# Side-chain edits in a nanobody against a bacterial GFA family protein

Target, a bacterial GFA family protein: MSTPVGPISGGCQCGEIKYVVEGTIFGLSVCHCHDCQRQSGSAFGLSLIVASDSFELIQGTLKTFETTTDSGRTKTCAFCPECGNRICNRTESRVSIKAGTLDDVSWLKPRAHLWVSRKQPWVDIPDGVTCYEFDSDG

Starting nanobody (VHH): QVQLVESGGALVQPGGSLRLSCAASGFTSSRYYIRWYRQAPGKEREWVAGMLSSGRMTSYEDSVKGRFTISRDDARNTVYLQMNSLKPEDTAVYYCNVLTRNDYWGQGTQVTVSS

Computed backbone of the complex, before any changes:
Amino acid sequence: MSTPVGPISGGCQCGEIKYVVEGTIFGLSVCHCHDCQRQSGSAFGLSLIVASDSFELIQGTLKTFETTTDSGRTKTCAFCPECGNRICNRTESRVSIKAGTLDDVSWLKPRAHLWVSRKQPWVDIPDGVTCYEFDSDG
Amino acid sequence: QVQLVESGGALVQPGGSLRLSCAASGFTSSRYYIRWYRQAPGKEREWVAGMLSSGRMTSYEDSVKGRFTISRDDARNTVYLQMNSLKPEDTAVYYCNVLTRNDYWGQGTQVTVSS
């Protein structure tokens, strides 16, 4: 619902990666697609979506690999080379931060669920959240 | 080892100005996030201002916008908080904080705004 007052920070499990977020935050969403299940090693992915110029590394260097989205855009997937922790996915305009890497996770309250047709049957979606069969562009 | 030492806290009348300094030593990182926090008696510590070492991503808590300015002096390895138009509610211990691989804190400097 509300973002925290002040800067947002996070990092990887081993401490070699640290980042800060300051600026435009577009949203916080749960994605049930199979790629997000694999990337998270969990039932879904949880992402904090921010503008690219609102995300900055302050410690370490991320290792990356590229994929192509369904829309044909290049997506850069980034992780800590020391411990393997996935940190974010990046396009030209946006950074999708793996929200579990934030230092303070107590404020996280997702309002959107994407790819709900792929949701694991045991996962319940709370009342009052918006559900999409695919990505949230519709 | 990284050490942060705040200075410049004082007793000042409402409407006055102060400049706080945070001297850093033992610091080897070229990229870091600098923050000022404050804690008033009986209250939780609150964030006041922050900036990247490059000067990018400078931001302020709403109640201090337009009155406070965070800055740095690379040559002196020092961070500043210029506080103008001070109000009694600005009374607090002010802490310098630097975020890198680790989270480093100073011991604080007392600012008292009293009529």
């Amino acid at each position: 619902m509300s973002t925290p007052v002040g800067p947002i920070s996070g990092g990887c499990q081993c401490g070699e990666i640290k980042y800060v977020v300051e600026g435009t935050i577009f949203g916080l969403s749960v994605c049930h697609c199979h790629d997000c299940q694999r990337q998270s090693g969990s039932a879904f992915g949880l992402s904090l979506i921010v503008a690219s110029d609102s995300f900055e590394l302050i410690q370490g260097t991320l290792k990356t690999f590229e994929t192509t989205t369904d829309s044909g855009r290049t997506k850069t997937c980034a992780f800590c080379p020391e411990c393997g922790n996935r940190i974010c996915n990046r396009t030209e305009s946006r950074v999708s931060i793996k929200a579990g890497t934030l230092d303070d996770v107590s404020w996280l309250k997702p309002r959107a669920h994407l790819w709900v047709s792929r949701k694991q049957p045991w996962v319940d979606i709370p009342d009052g959240v918006t559900c999409y069969e695919f990505d949230s562009d519709g | 080892q990284v050490q942060l030492v705040e200075s410049g806290g004082a007793l000042v009348q409402p409407g006055g100005s102060l400049r706080l300094s945070c001297a850093a030593s033992g610091f080897t990182s070229s990229r870091y996030y600098i923050r000022w926090y404050r804690q008033a008696p009986g209250k939780e510590r609150e964030w006041v201002a922050g900036m990247l070492s490059s000067g990018r991503m400078t931001s302020y808590e709403d109640s201090v916008k337009g009155r406070f300015t965070i800055s740095r002096d690379d040559a002196r390895n020092t961070v500043y908080l210029q506080m103008n138009s001070l109000k009694p509610e600005d009374t607090a211990v002010y802490y310098c904080n630097v975020l890198t691989r680790n989270d480093y804190w100073g011991q604080g400097t007392q600012v008292t705004v009293s009529s």

The site spans target strands carrying Ser9, Lys18, Val20, Val21 and Phe55 through Gln59, with loops adding Val5 through Pro7, Glu16, Glu22, Asp53, Ser54 and Gly60. It mixes nonpolar side chains with charged ones, mostly acidic.

All structures and binding effects described here are computed, and none has been measured. Numbering is sequential along each chain and follows no antibody scheme. Each step edits the working design, the best so far, and residues belong to the nanobody unless assigned to the target.

## The CDR loops at the target strands

The first step changes Leu99 to Ile and Arg101 to Thr, and predicted binding is reduced. In the starting CDR3, Leu99 rests on target Ile58, while Arg101 forms a salt bridge with target Glu16 and lies against target Gln59. The variant cannot be placed reliably. Losing the positive charge is a plausible cause, but the two edits are not separated.

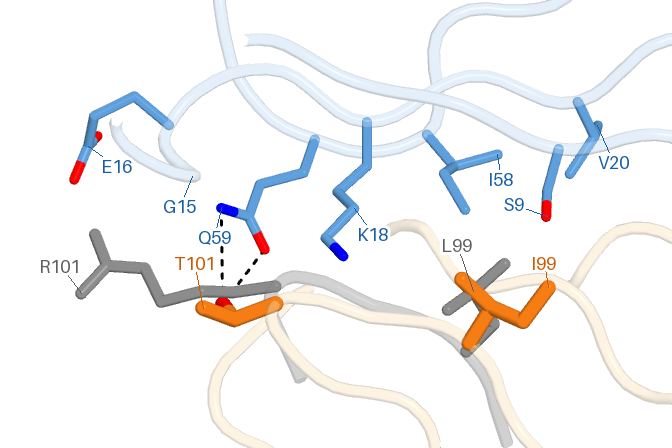
Leu99 to Ile and Arg101 to Thr near target Glu16, Ile58 and Gln59, with old side chains gray, new ones orange and target residues blue. Each close-up shows one of several predicted models, with close polar atoms joined by dashes; the discussion ignores those that don't recur across predictions.

Changing Tyr32 to Ser gives a poorer predicted binder. This CDR1 tyrosine only grazes target Ile58, yet without it the complex is uncertain. The ring may support the shape of its own loop.

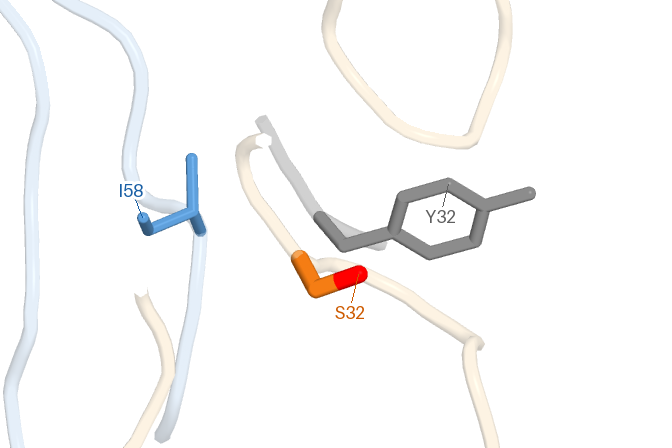
Tyr32 to Ser beside target Ile58.

With Thr58 to Ile in CDR2, computed binding goes down. The threonine has no lasting contact with the target and the variant has no dependable placement, so contacts do not explain the loss.

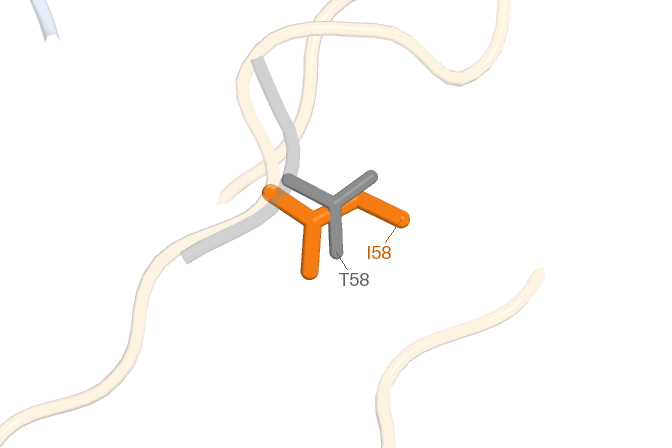
Thr58 to Ile, with no target residue close enough to draw.

The next step pairs Tyr33 to Ile with Arg56 to Asn, and the variant is predicted to bind worse. Tyr33 covers target Pro7, Val20 and Ile58, while Arg56 makes a salt bridge with target Glu56 and a hydrogen bond to the backbone of target Asp53. The new geometry is unresolved, and losing either the ring or the charge could be responsible. The starting sequence remains the working design.

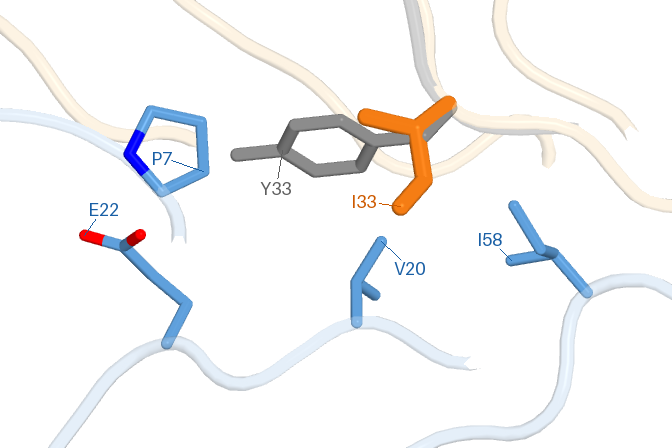
Tyr33 to Ile, overlaid on the earlier design's pose near target Pro7, Val20 and Ile58.

Tyr33 to Phe improves predicted binding and is kept. The ring stays on target Pro7 and Val20 but leaves target Ile58, and Leu99 gains contact with target Lys18. Dropping the hydroxyl while retaining the ring may suit this nonpolar patch, at least in this sequence.

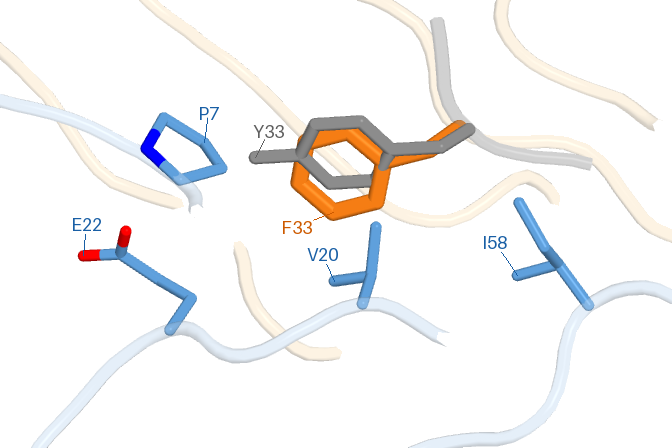
Tyr33 to Phe among target Pro7, Val20, Glu22 and Ile58.

Arg101 to Lys yields a better predicted binder and also joins the working design. Lysine preserves the salt bridge with target Glu16. It gives up the arginine's packing on that residue and its hydrogen bond to the backbone of target Gly15, and lies against target Gln59 instead. The charge therefore seems more important than arginine's extra hydrogen bonding.

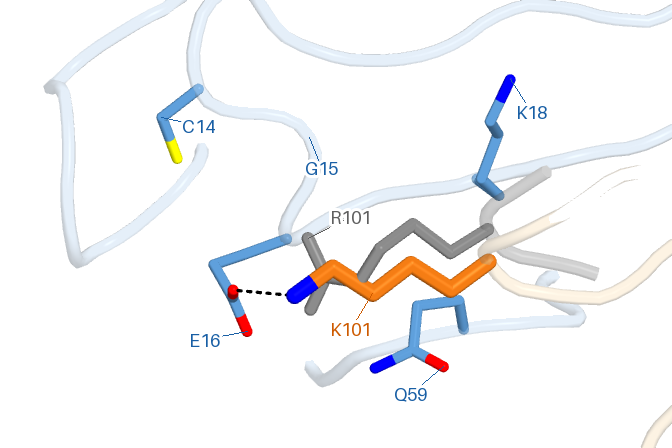
Arg101 to Lys near target Gly15, Glu16 and Gln59.

## CDR2 and the neighbouring loops

When Met57 is changed to Phe, computed binding goes down sharply. The methionine lies across target Val20, Val21, Glu22, Ser54 and Glu56, whereas the variant has no trustworthy pose. A rigid ring may be harder to accommodate than a flexible chain in this particular sequence.

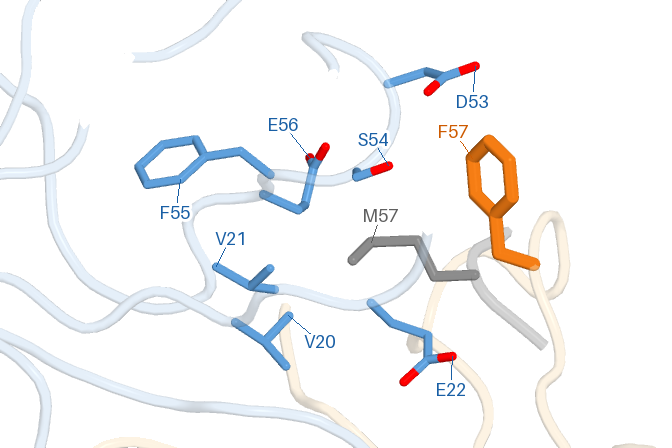
Met57 to Phe, overlaid on the earlier design's pose near target Val20, Glu22, Ser54 and Glu56.

Combining Arg35 to Ser, Met57 to Phe and Asn102 to Tyr makes the nanobody more likely to bind, by the model, and all three edits are kept. Phe57 now meets the same target residues as the methionine. Ser35 brushes target Pro7, where the arginine had no stable contact, and position 102 stays unengaged. Elsewhere, Glu61 gains contact with target Val5, Arg31 loses a hydrogen bond to the backbone of target Leu57, and Ser59 eases off target Glu22. The effect of Phe57 evidently depends on its companions, though neither can be singled out.

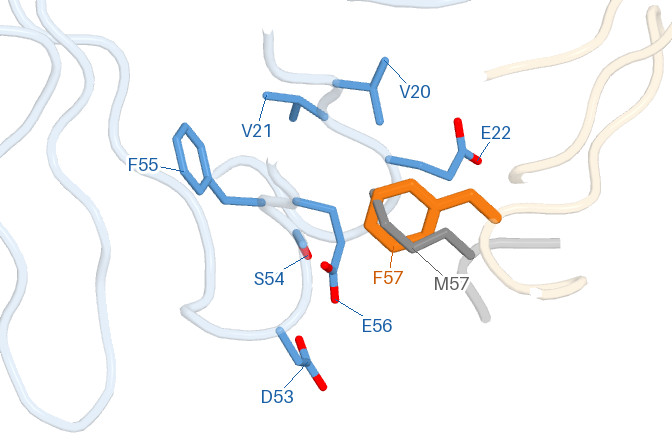
Met57 to Phe beside target Val20 through Glu22 and Asp53 through Glu56.

Tyr32 to Phe with Leu99 to Tyr produces a much poorer predicted binder. Beforehand, Leu99 sits against target Lys18 and Ile58, and Tyr32 skims the latter. Afterwards, no reliable complex emerges. Crowding by the larger ring at position 99 is one possibility, but the edit at 32 may contribute.

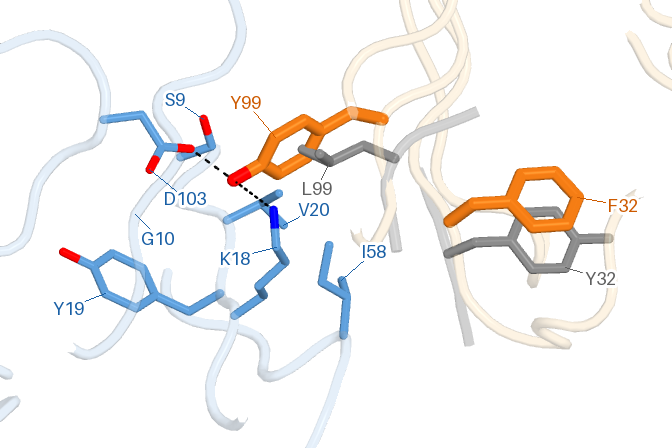
Tyr32 to Phe and Leu99 to Tyr near target Lys18, Val20 and Ile58.

Leu52 to Ala greatly reduces predicted binding. The leucine leans on target Glu56, the partner of Arg56, and the alanine variant cannot be positioned with confidence. A methyl group is probably too short to replace this packing, which may also shelter the salt bridge.

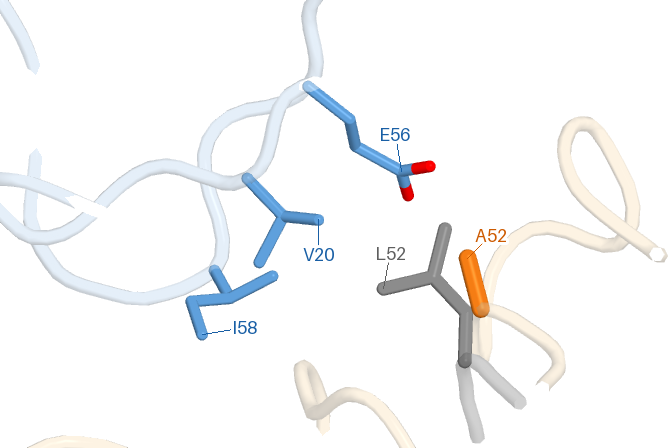
Leu52 to Ala near target Val20, Glu56 and Ile58.

With Arg31 to Leu and Arg56 to Lys, the nanobody is predicted to bind worse. Leu31 still touches target Ile58, and Lys56 retains both packing and the salt bridge with target Glu56. However, the hydrogen bonds from Arg31 to target Gly60 and from Arg56 to target Asp53, both to the backbone, disappear. Leucine's side chain has no donor and lysine's has fewer than arginine's, so either loss could matter.

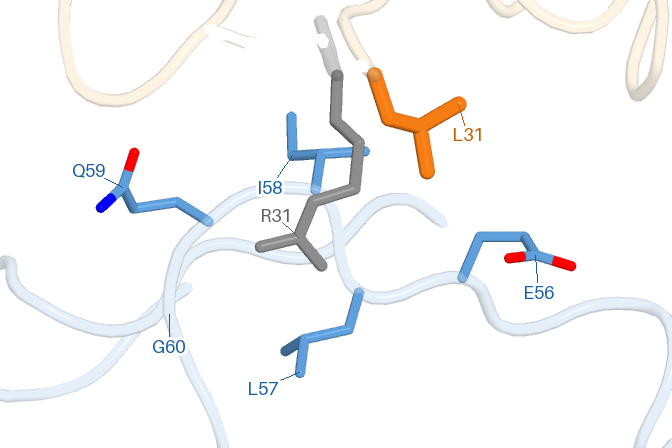
Arg31 to Leu beside target Glu56 through Gly60.

After Ser35 to Lys, Ser59 to Gln and Thr100 to Asp, the design is far less likely to bind, by the model. The original residues make only glancing contacts: Ser35 with target Pro7, Ser59 with target Glu22, and Thr100 with target Lys18 and Ile58. The variant's placement is uncertain, perhaps because these margins tolerate little added bulk or charge. The working design stays as it was.

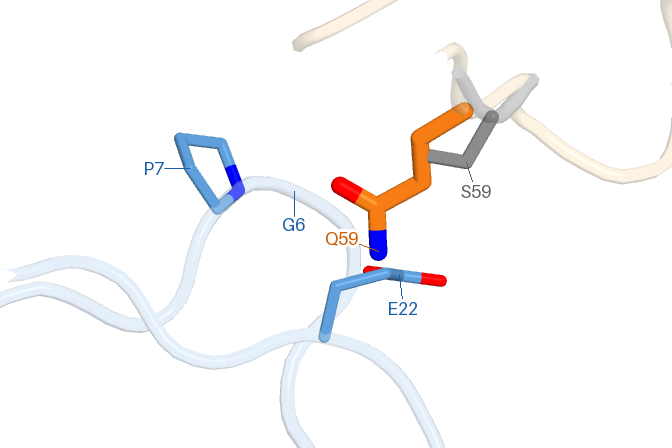
Ser59 to Gln, overlaid on the earlier design's pose near target Gly6, Pro7 and Glu22.

## CDR3 and the surface around target Val20 and Ile58

Thr58 to Ile together with Thr100 to Ala sends computed binding up, and both edits carry forward. Position 58 still makes no steady contact, and Ala100 grazes target Lys18 and Ile58 as the threonine did. Contacts leave the gain unexplained. Thr58 to Ile was unfavorable alone, but in a different sequence, so the credit cannot simply go to alanine.

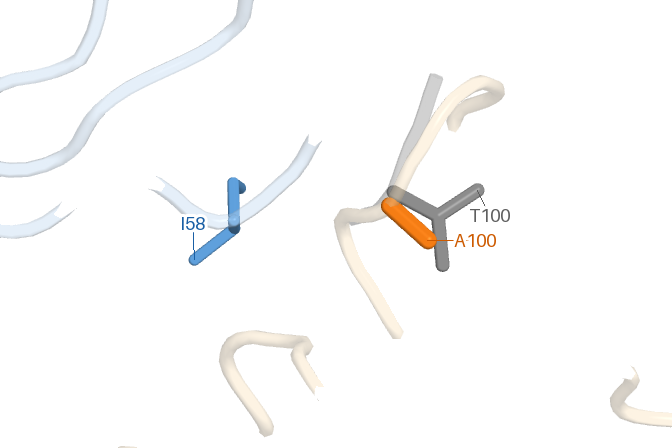
Thr100 to Ala beside target Ile58.

A step with Phe33 to Tyr and Ile34 to Met gives a better predicted binder, which becomes the working design. Either ring at 33 covers target Pro7 and Val20, and neither residue at 34 engages the target. Methionine might adjust how the loop sits, although its effect is not isolated. The earlier preference for phenylalanine at 33 is thus no general rule.

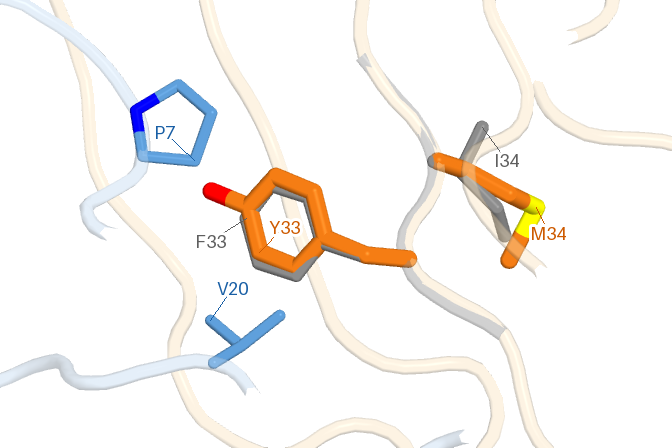
Phe33 to Tyr and Ile34 to Met near target Pro7 and Val20.

With Leu99 to Asp, predicted binding is greatly reduced. Aspartate keeps the contact with target Ile58 and adds a salt bridge to target Lys18, which also gains a hydrogen bond with the backbone of Ala100. The cost of stripping water from a carboxylate beside a nonpolar surface may outweigh these new bonds.

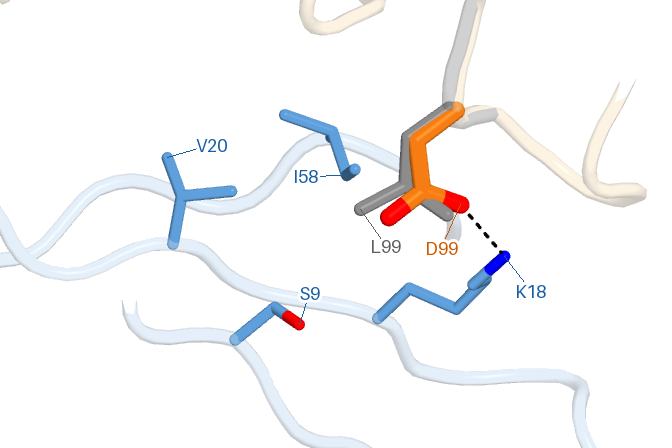
Leu99 to Asp among target Ser9, Lys18, Val20 and Ile58.

Ser30 to Asp, Phe57 to Leu and Ala100 to Gly together bring computed binding down. Phe57 by now spans target Val20 through Glu22 and Asp53 through Glu56, whereas leucine reaches only target Glu22 and Ser54. Ser59 gains packing and a hydrogen bond with target Glu22, while position 30 stays unengaged and position 100 marginal. The smaller footprint at 57 is a likely contributor, though the added charge or glycine's flexibility could also count.

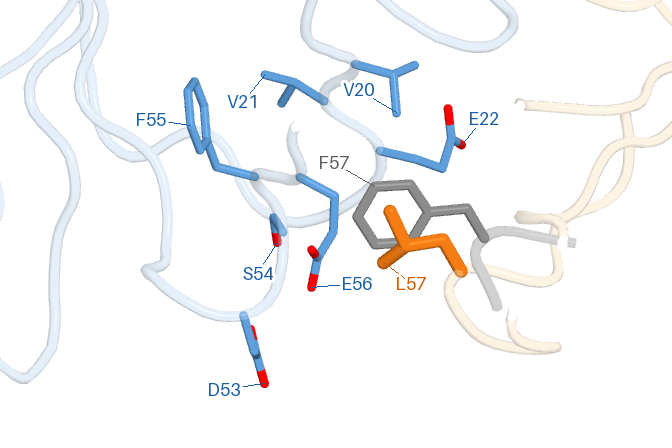
Phe57 to Leu beside target Val20 through Glu22 and Asp53 through Glu56.

Changing Ala100 to Tyr leaves a nanobody predicted to bind much worse. Like alanine, the ring only skims target Lys18 and Ile58. It also brushes target Gln59, against which Lys101 no longer packs. The extra bulk may disturb CDR3 without supplying a firm contact of its own.

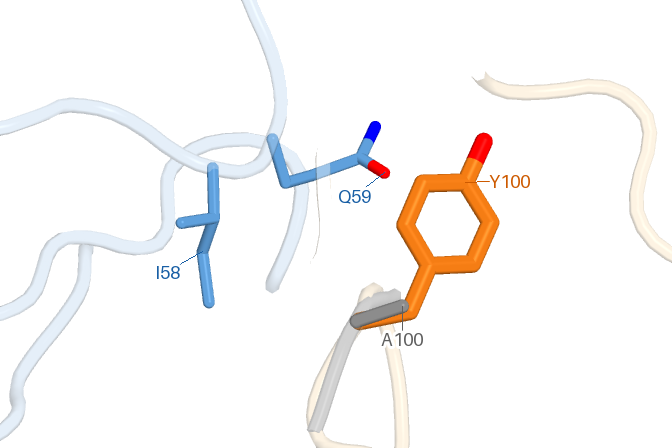
Ala100 to Tyr near target Ile58 and Gln59.

## The whole interface

The best design overall comes from the step combining Phe33 to Tyr and Ile34 to Met. It is a far better predicted binder than the start, with a confidently modelled interface. Position 33 has returned to tyrosine, so its new residues are Met34, Ser35, Phe57, Ile58, Ala100, Lys101 and Tyr102.

Final sequence: QVQLVESGGALVQPGGSLRLSCAASGFTSSRYYMSWYRQAPGKEREWVAGMLSSGRFISYEDSVKGRFTISRDDARNTVYLQMNSLKPEDTAVYYCNVLAKYDYWGQGTQVTVSS

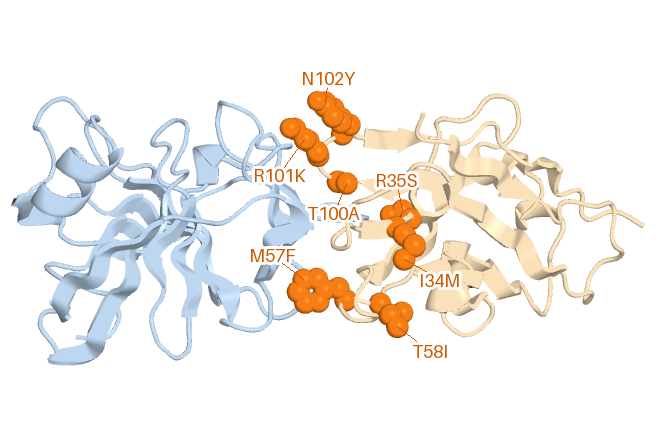
The whole final complex, with the target pale blue, the nanobody pale orange and side chains that differ from the start as orange spheres.

The predictions favor broad nonpolar coverage of this site: an aromatic ring at 33 on target Pro7 and Val20, leucine at 52 on target Glu56, and leucine at 99 on target Ile58. Framework Trp47, never edited, covers target Val5 through Pro7. Phenylalanine at 57 spans two stretches of the target, but is favored only in designs that also carry Ser35 and Tyr102.

Around this core, the predictions favor positive side chains, with lysine at 101 for target Glu16 and arginine at 56 for target Glu56. Arg56 and Arg31 also reach the target backbone, although their separate contributions are untested. The changes to avoid, by the model, are shrinking Leu52 or Tyr32, placing an acid at 99 and adding a bulky ring at 100.